# Fitting a nanobody to a helix and its neighboring strands

A binder that covers a mixed surface must bury nonpolar side chains without stranding nearby charges away from water. The target here, NADH dehydrogenase [ubiquinone] 1 alpha subcomplex subunit 2 from Ecdysozoa, poses this problem across a helix and adjacent strands. All structures and binding effects are computed rather than measured, reflecting how a structure prediction model judges the interface.

Target sequence: MATVKFGKHLKELRILLCQTSKSSQGVRDFIEQQYVPLKKNNPRFPVLIRECSSIEPKLYARYEYGVERCMPLSNLKSEEILGRVQELASQK

Starting nanobody: ELQLVESGGGLVQAGGSLTVSCAASGRTFSTYLMAWSRQAPGKERELVAGILPLGLTFYADTVKGRFTISRDNAKNTLYLQMNSLKPEDTAMYYCAAEDESSGDSWESKTYWGQGTQVTVSG

Predicted complex (target, then binder):
Amino acid sequence: MATVKFGKHLKELRILLCQTSKSSQGVRDFIEQQYVPLKKNNPRFPVLIRECSSIEPKLYARYEYGVERCMPLSNLKSEEILGRVQELASQK
Amino acid sequence: ELQLVESGGGLVQAGGSLTVSCAASGRTFSTYLMAWSRQAPGKERELVAGILPLGLTFYADTVKGRFTISRDNAKNTLYLQMNSLKPEDTAMYYCAAEDESSGDSWESKTYWGQGTQVTVSG
């Protein structure tokens, strides 16, 4: 099981996905496989999920002072998506 | 305001089955991530299962294969079917809804019910 700990400068993660598209399949798999462990290890940290029709999936991070970053998730596998979450969680 | 009321808890023998329900009112819950969490005495609250608006489900490893979450958006009702119950499943079960519109807020807004007690003897 993956263990991700969020740093204190990260305020929120958002995961955007399309409910049906092939390009979002890895995001759907990530939610099924990784969301519960992620929340267990970070119980008070907001990890928000937003389903939208006809979008390419994305991972947004919001940091202190309104700083935001975005990484595309299209066609990534669940494990690769976890890696992107870890990258954003370790940013300052 | 979204209000959540759980029901269906009770005493059940180990190996038995029980369904708990959560009725939502004040708003339709159709666009919310809905979840069940539980808290046993002396333990922290843990996420048990969740279901996205369009039906994608996820479960804690400790309940996979035994519990099934479902939602009926027309009735604004969330369900948790619990099979093969174990004494370790004894807990207060809480219904939760997460508001995805928490943009500028540090904390997501989560609505919680009062809980329904499930007790598994044996």
């Amino acid at each position: 099981m993956a263990t991700v700990k969020f740093g204190k400068h990260l305020k929120e993660l958002r995961i955007l996905l399309c409910q049906t598209s092939k390009s979002s399949q890895g995001v759907r798999d990530f939610i099924e496989q990784q969301y519960v462990p992620l929340k267990k290890n970070n119980p008070r940290f907001p990890v928000l999920i937003r389903e939208c029709s006809s979008i390419e999936p994305k991972l947004y991070a919001r940091y202190e002072y309104g700083v935001e970053r975005c990484m595309p998730l299209s066609n990534l596998k669940s494990e690769e998506i976890l890696g992107r979450v870890q990258e954003l969680a370790s940013q300052k | 305001e979204l209000q959540l009321v759980e029901s269906g808890g009770g005493l059940v023998q180990a190996g038995g089955s029980l369904t708990v329900s959560c009725a939502a009112s004040g708003r339709t819950f159709s666009t919310y991530l809905m979840a069940w969490s539980r808290q046993a005495p002396g333990k922290e609250r843990e996420l048990v299962a969740g279901i996205l608006p369009l039906g994608l489900t996820f479960y804690a490893d400790t309940v996979k294969g035994r519990f099934t979450i479902s939602r009926d958006n027309a009735k604004n009702t969330l369900y948790l079917q619990m099979n093969s119950l174990k004494p370790e499943d004894t807990a207060m079960y809480y219904c939760a809804a997460e508001d995805e519109s928490s943009g500028d807020s540090w904390e997501s807004k989560t609505y919680w019910g009062q809980g329904t007690q499930v007790t598994v003897s044996g």

Numbering is sequential along each chain, not by an antibody scheme, and residues are the binder's unless assigned to the target.

At the start, framework Leu47 rests on target Tyr35, Val36 and Lys39. In the second binding loop, CDR2, Leu56 and Phe58 cover the same helix, Leu52 meets target Ile49 and Glu51, and Leu54 meets target Gln19 and Glu51. Ser108 of CDR3 touches target Leu48. Each step is compared with the working design, the best variant so far.

## CDR2 between helix and strand

Step 1. Binding, given arginine in place of Leu52 and glutamine in place of Ser102, is predicted to drop sharply. No reliable bound arrangement emerges. Ser102 has no steady contact to lose, so the likelier cause is a charge where leucine lay against target Ile49, though the mutations are not separated.

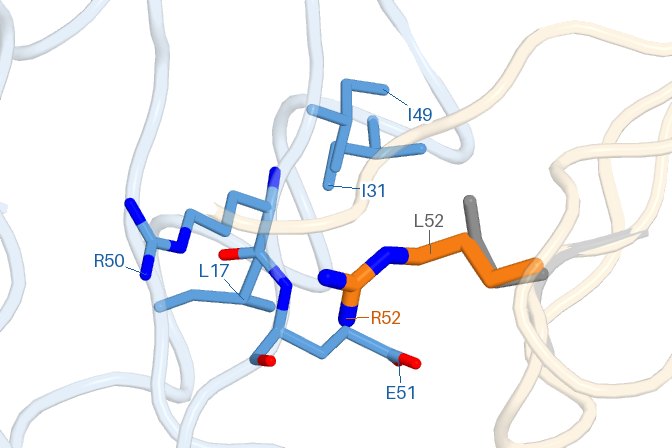
Arginine in place of Leu52, laid onto the earlier pose near target Ile31, Ile49 and Glu51, with the old side chain gray, the new one orange and target residues blue. The close-ups each come from a single predicted structure, whose polar contacts are dashed; the text goes by what most predictions agree on, which may be fewer bonds.

Step 2. Asparagine in place of Phe58 strongly disfavors predicted binding. The ring covers target Ile31, Glu32, Tyr35 and Val36, whereas the variant cannot be placed with confidence. A small polar amide probably suits this largely nonpolar patch poorly.

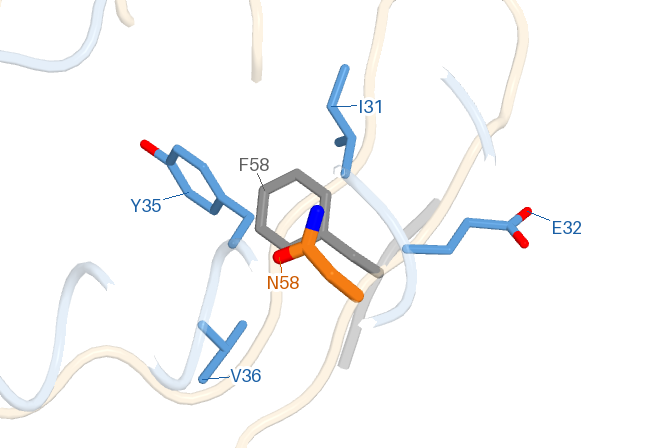
Asparagine in place of Phe58, beside target Ile31, Glu32, Tyr35 and Val36.

Step 3. The mutation modeled is serine in place of Leu54, and it appears to enhance binding. Leucine only leans on target Gln19 and Glu51. Serine keeps the glutamine contact and hydrogen-bonds to the glutamate through backbone and side chain, suggesting that this carboxylate prefers a polar partner. Ser54 enters the working design.

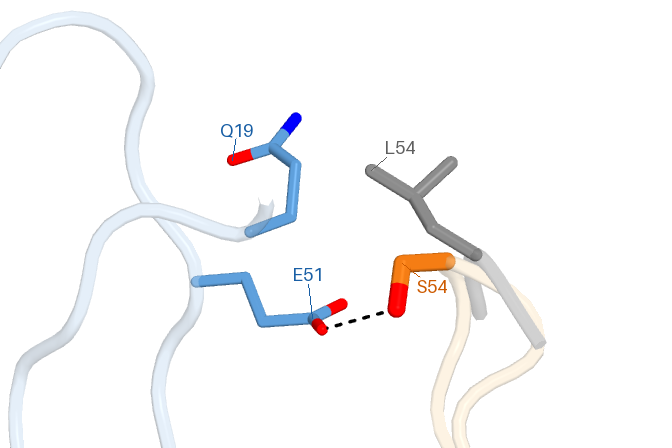
Serine in place of Leu54, with target Gln19 and Glu51.

Step 4. With valine in place of Phe58, predicted binding stays about level. Valine loses target Glu32 but still reaches target Ile31, Tyr35 and Val36, while Glu98 gains a salt bridge to target Lys39. Nonpolar character thus seems to matter more than a ring. The working design keeps Phe58.

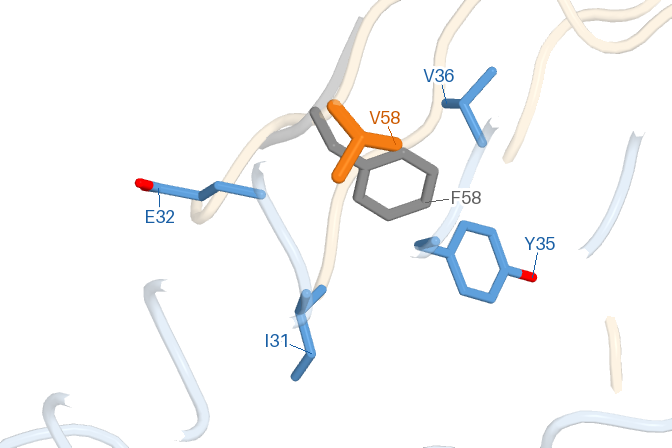
Valine in place of Phe58, with target Ile31, Glu32, Tyr35 and Val36.

Step 5. Glutamate in place of Leu52 strongly disfavors binding in the model. Leucine's fit against target Ile49 and Glu51 gives way to an uncertain placement of the whole binder. A carboxylate here would plausibly lose water beside the isoleucine and be repelled by the target's glutamate.

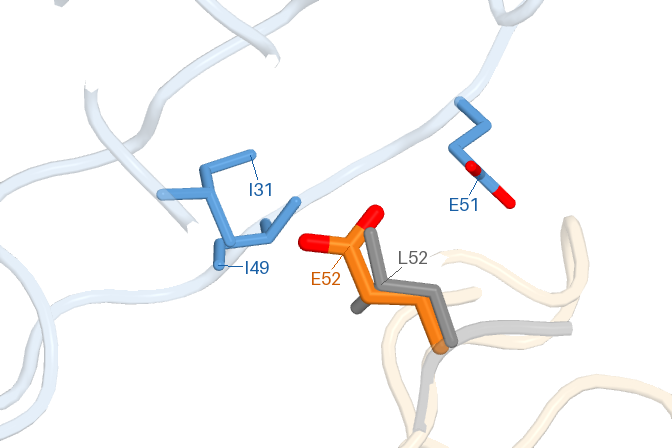
Glutamate in place of Leu52, laid onto the earlier pose beside target Ile31, Ile49 and Glu51.

## The loops around the CDR2 patch

Step 6. Glycine in place of Ser54 and phenylalanine in place of Trp106 are modeled together, and appear to impair binding. Glycine keeps the backbone hydrogen bond to target Glu51 but has no hydroxyl to offer. Position 106 trades target Arg44 for packing and a backbone hydrogen bond at target Arg62. Either mutation could be responsible.

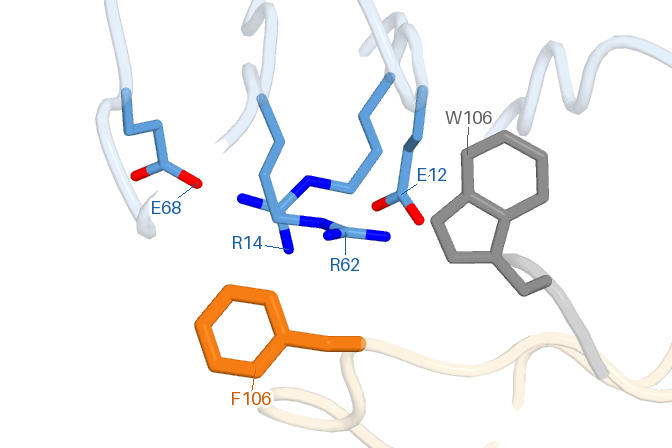
Phenylalanine in place of Trp106 near target Glu12, Arg14, Arg62 and Glu68, with the old binder laid onto the new pose.

Step 7. Given asparagine in place of Thr57 and methionine in place of Phe58, computed binding rises. Position 57 only grazes target Glu32, before and after. Methionine holds target Glu32, Tyr35 and Val36, ceding target Ile31 to Leu52, while Ser54 leaves target Gln19. A flexible nonpolar chain may fit the helix better, but the credit cannot be divided. Both mutations are carried forward.

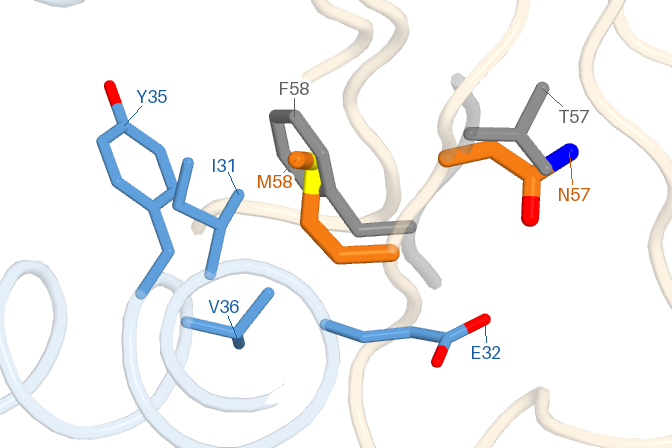
Methionine in place of Phe58 and asparagine in place of Thr57, with target Ile31, Glu32, Tyr35 and Val36.

Step 8. Tyrosine in place of Leu33, within CDR1, is predicted to disfavor binding. Leucine sits against target Tyr35 and Ile49, whereas the new ring merely brushes the former. The binder shifts, and Met58 picks up target Ile31. The space is probably too tight for tyrosine.

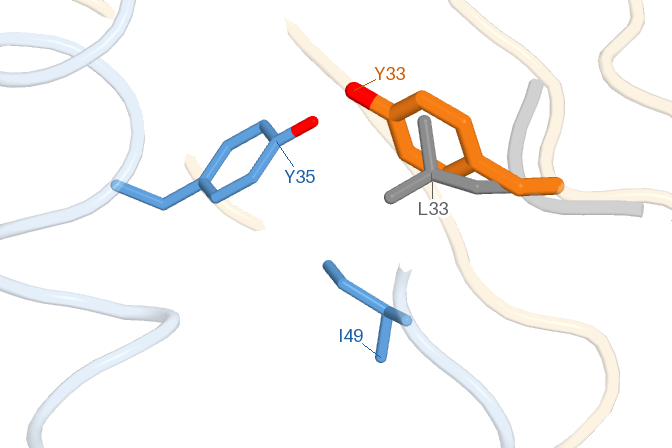
Tyrosine in place of Leu33, beside target Tyr35 and Ile49.

Step 9. Here the model has phenylalanine in place of both Met58 and Trp106, and binding appears impaired. Phe58 adds target Ile31 to methionine's contacts. Phe106 lies against target Arg14 and Arg62, but lacks tryptophan's backbone hydrogen bond to the latter. That loss may contribute, as may the partial reversal of step 7.

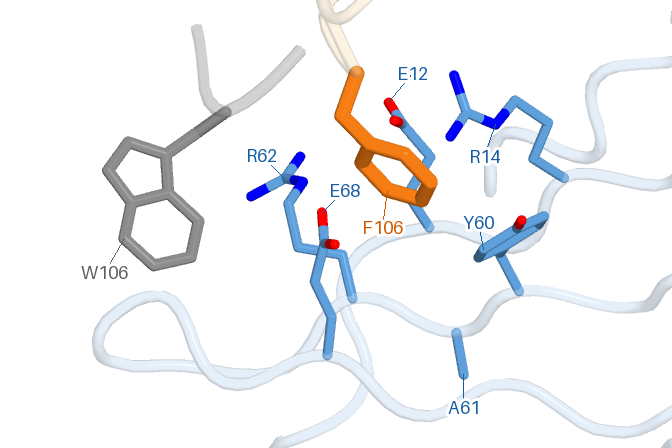
Phenylalanine in place of Trp106 near target Arg14, Tyr60, Arg62 and Glu68, with the old binder laid onto the new pose.

Step 10. With isoleucine in place of Thr31 and leucine in place of Ser54, predicted binding drops. Position 31 makes no steady contact either way. Leucine presses on target Gln19 and Glu51 and keeps the backbone hydrogen bond, but forfeits the side-chain one. Leu52 also loses target Ile31, and Ser108 loses target Leu48. Step 3 points to the missing serine as the likely cause.

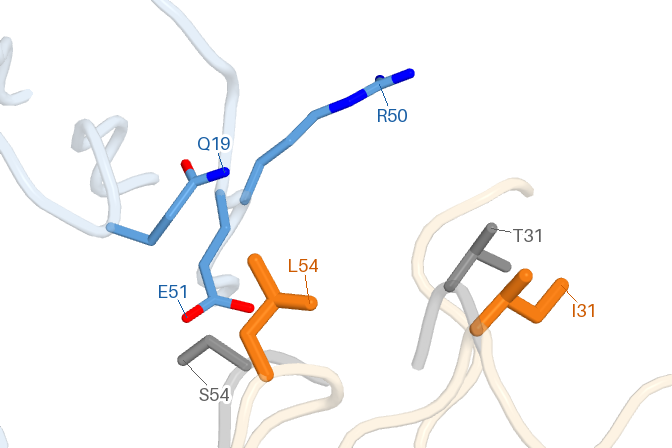
Leucine in place of Ser54 and isoleucine in place of Thr31, with target Gln19, Arg50 and Glu51.

## CDR3 and the target's strands

Step 11. Valine in place of Glu100, with proline in place of Gly103, favors predicted binding. Position 100 gives up a salt bridge to target Arg50, instead touching target Ile49 and pairing backbone to backbone with target Glu51. Where glycine had no steady partner, Pro103 meets target Cys52 and accepts a backbone hydrogen bond from target Arg14.

The binder shifts, and the Asp99 backbone bonds to target Arg50. Ser54 regains target Gln19 but loses its backbone bond to target Glu51, and target Ile31 passes from Leu52 to Met58. Valine favors extended backbones and proline restricts motion, so together they may settle the loop along the strand. Both join the working design.

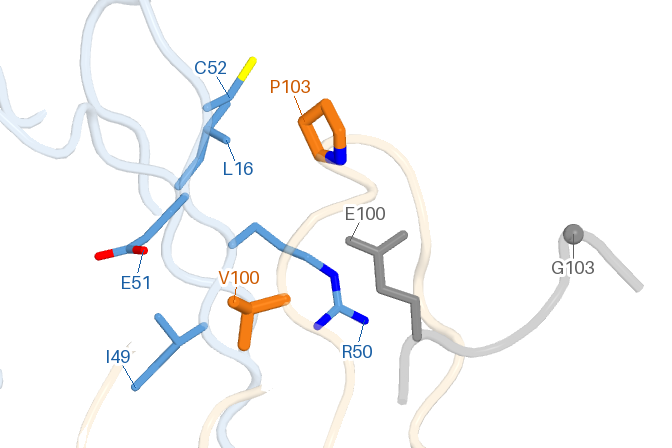
Valine in place of Glu100 and proline in place of Gly103 near target Ile49 to Cys52, with the old binder laid onto the new pose.

Step 12. Tyrosine in place of Ser54 and tryptophan in place of Ser105, modeled together, appear to impair binding severely. Tyrosine hydrogen-bonds to target Gln19 instead of target Glu51. Tryptophan lies on target Arg14 and Arg50 without serine's backbone bond to the latter. Pro103 loses its contacts and Trp106 loses target Leu13, suggesting that added bulk displaces the loop.

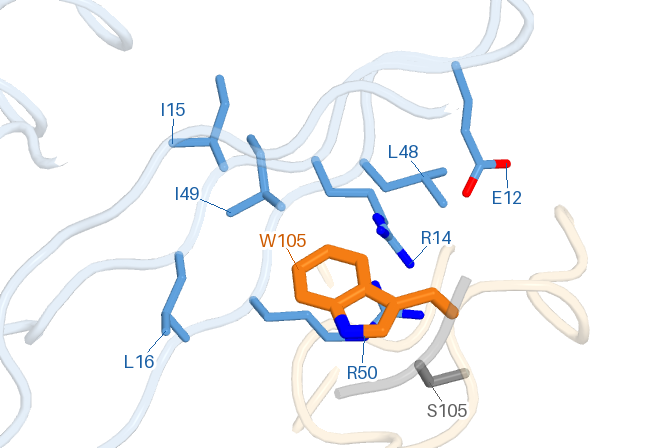
Tryptophan in place of Ser105, among target residues including Arg14, Leu16, Leu48 and Arg50.

Step 13. Binding, given tyrosine in place of both Pro103 and Ser105, is expected to drop. Tyr103 only skims target Leu16, Arg50 and Cys52, and Tyr105 hardly reaches target Arg14. Backbone hydrogen bonds vanish at both positions and at Asp99, Val100 and Ser102, as though the rings hold CDR3 off the strand.

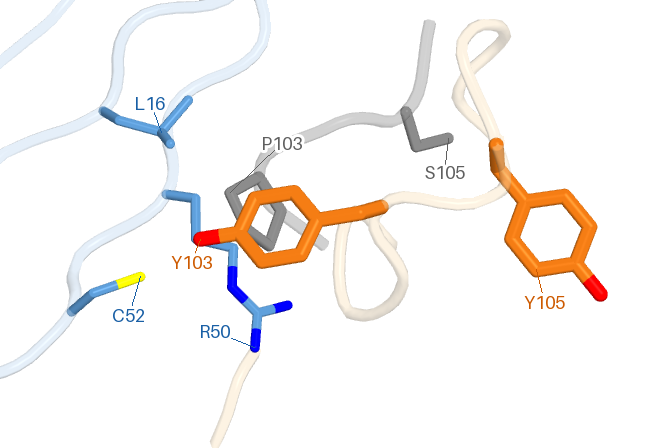
Tyrosine in place of Pro103 and Ser105 near target Leu16, Arg50 and Cys52, with the old binder laid onto the new pose.

## Across the helix and strand contacts

Step 14. Arginine in place of Pro53, with tyrosine in place of Leu56, disfavors computed binding. Arginine packs and hydrogen-bonds at target Glu51, which proline scarcely reaches. Tyrosine keeps target Arg28 and bonds to target Gln25 but leaves target Ile31. Leu52 moves from target Ile49 to target Ile31, and Asp99 loses its backbone bond. The new polar contacts apparently do not repay the rearrangement.

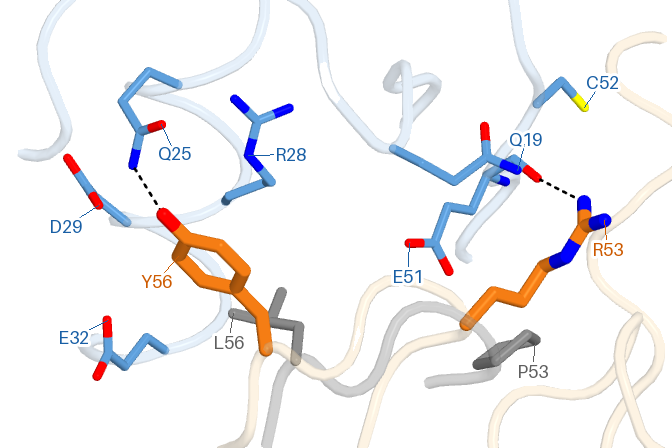
Tyrosine in place of Leu56 and arginine in place of Pro53, near target Gln25, Arg28, Glu32 and Glu51.

Step 15. The modeled mutations are aspartate in place of Leu52 and proline in place of Asn57, and they appear to impair binding greatly. No dependable complex results. Asn57 only brushes target Glu32, whereas Leu52 covers target Ile49 and Glu51. Charge at position 52 is again suspect, although proline could also distort the backbone.

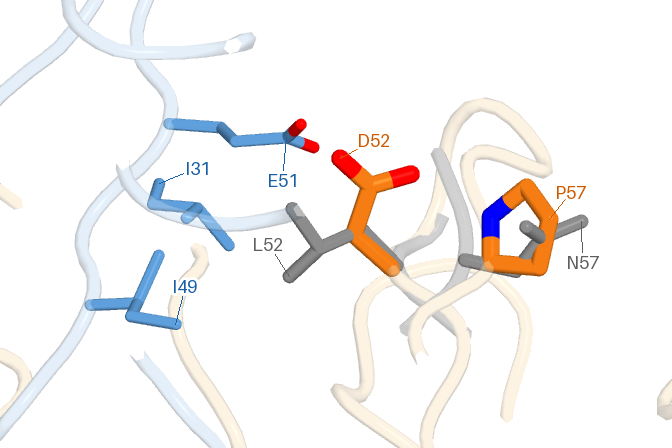
Aspartate in place of Leu52 and proline in place of Asn57, laid onto the earlier pose near target Ile31, Ile49 and Glu51.

Step 16. With arginine in place of Leu56 and aspartate in place of Ser102, predicted binding holds roughly level. Arginine exchanges target Ile31 for a salt bridge with target Glu32, but lies near the like charge of target Arg28, so the effects may cancel. Position 102 keeps its backbone bond to target Arg50. Neither mutation is retained.

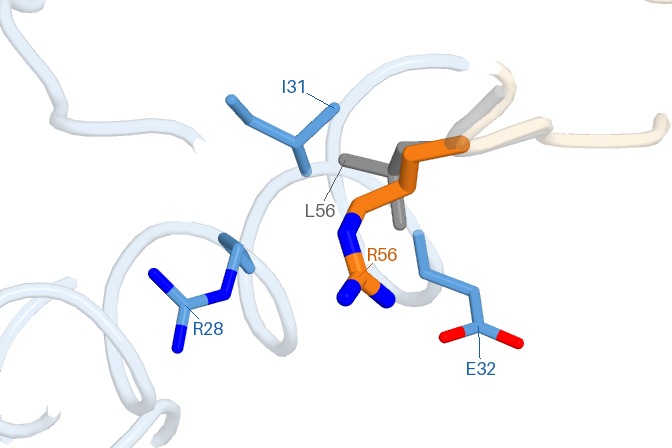
Arginine in place of Leu56, with target Arg28, Ile31 and Glu32.

Step 17. Valine in place of Pro103 has an essentially neutral influence on predicted binding. It preserves the backbone bond to target Arg14 and the contact with target Cys52, adding target Leu16 and Arg50. A compact nonpolar residue seems sufficient, and the working design keeps proline.

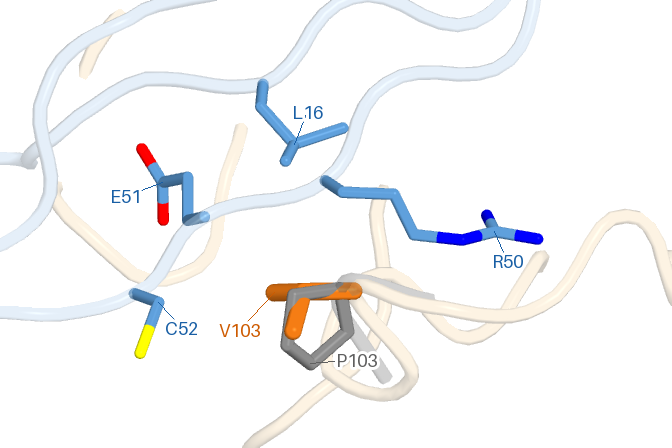
Valine in place of Pro103, with target Leu16, Arg50, Glu51 and Cys52.

Step 18. Histidine in place of Leu56 and leucine in place of Trp106 are modeled, and appear to impair binding severely. Tryptophan spans target Glu12 to Arg14 and Tyr60 to Arg62 and hydrogen-bonds to target Glu68, whereas leucine just grazes target Arg14. Pro103 and Ser105 lose their backbone bonds. Histidine bonds to the backbone of target Arg28, but positions 56 and 58 both lose target Ile31. The missing indole probably dominates, though it is not tested alone.

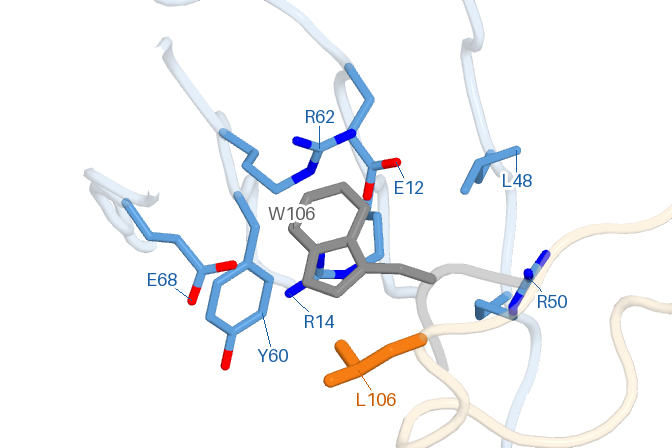
Leucine in place of Trp106, near target Glu12, Arg14, Tyr60, Arg62 and Glu68.

## The whole interface

The best design is that of step 11, carrying Ser54, Asn57, Met58, Val100 and Pro103. It ranks far above the start in predicted binding, and its interface is modeled with confidence.

Final sequence: ELQLVESGGGLVQAGGSLTVSCAASGRTFSTYLMAWSRQAPGKERELVAGILPSGLNMYADTVKGRFTISRDNAKNTLYLQMNSLKPEDTAMYYCAAEDVSSPDSWESKTYWGQGTQVTVSG

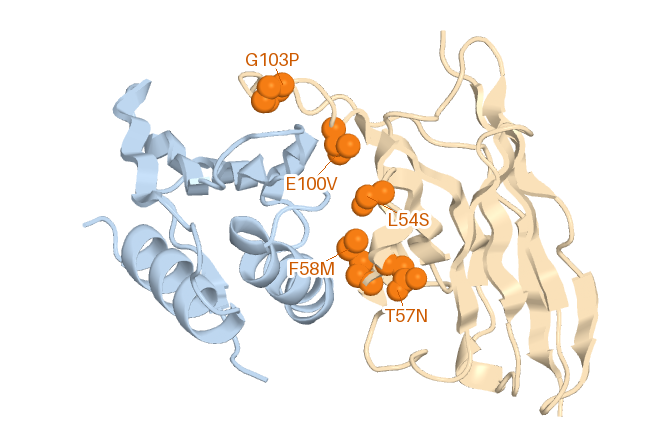
The final complex, with the target pale blue, the binder pale orange and side chains that differ from the start as orange spheres.

Against this target, the predictions favor nonpolar cover for the helix from Leu47, Leu56 and position 58, where methionine, phenylalanine and valine are all accommodated. They favor leucine at position 52 against target Ile49, and a small hydrogen-bond donor at position 54 for target Glu51.

Along the strands, they favor a CDR3 whose backbone can bond to target Arg14, Arg50 and Glu51. That arrangement comes with valine at position 100, proline or valine at 103, serine at 105 and tryptophan spread across the sheet from 106.

The clearest things to avoid are charge at position 52 and a small polar residue at 58, followed by tyrosine at 33. Paired mutations also argue, less directly, against aromatic bulk at 54, 56, 103 or 105 and against shrinking Trp106.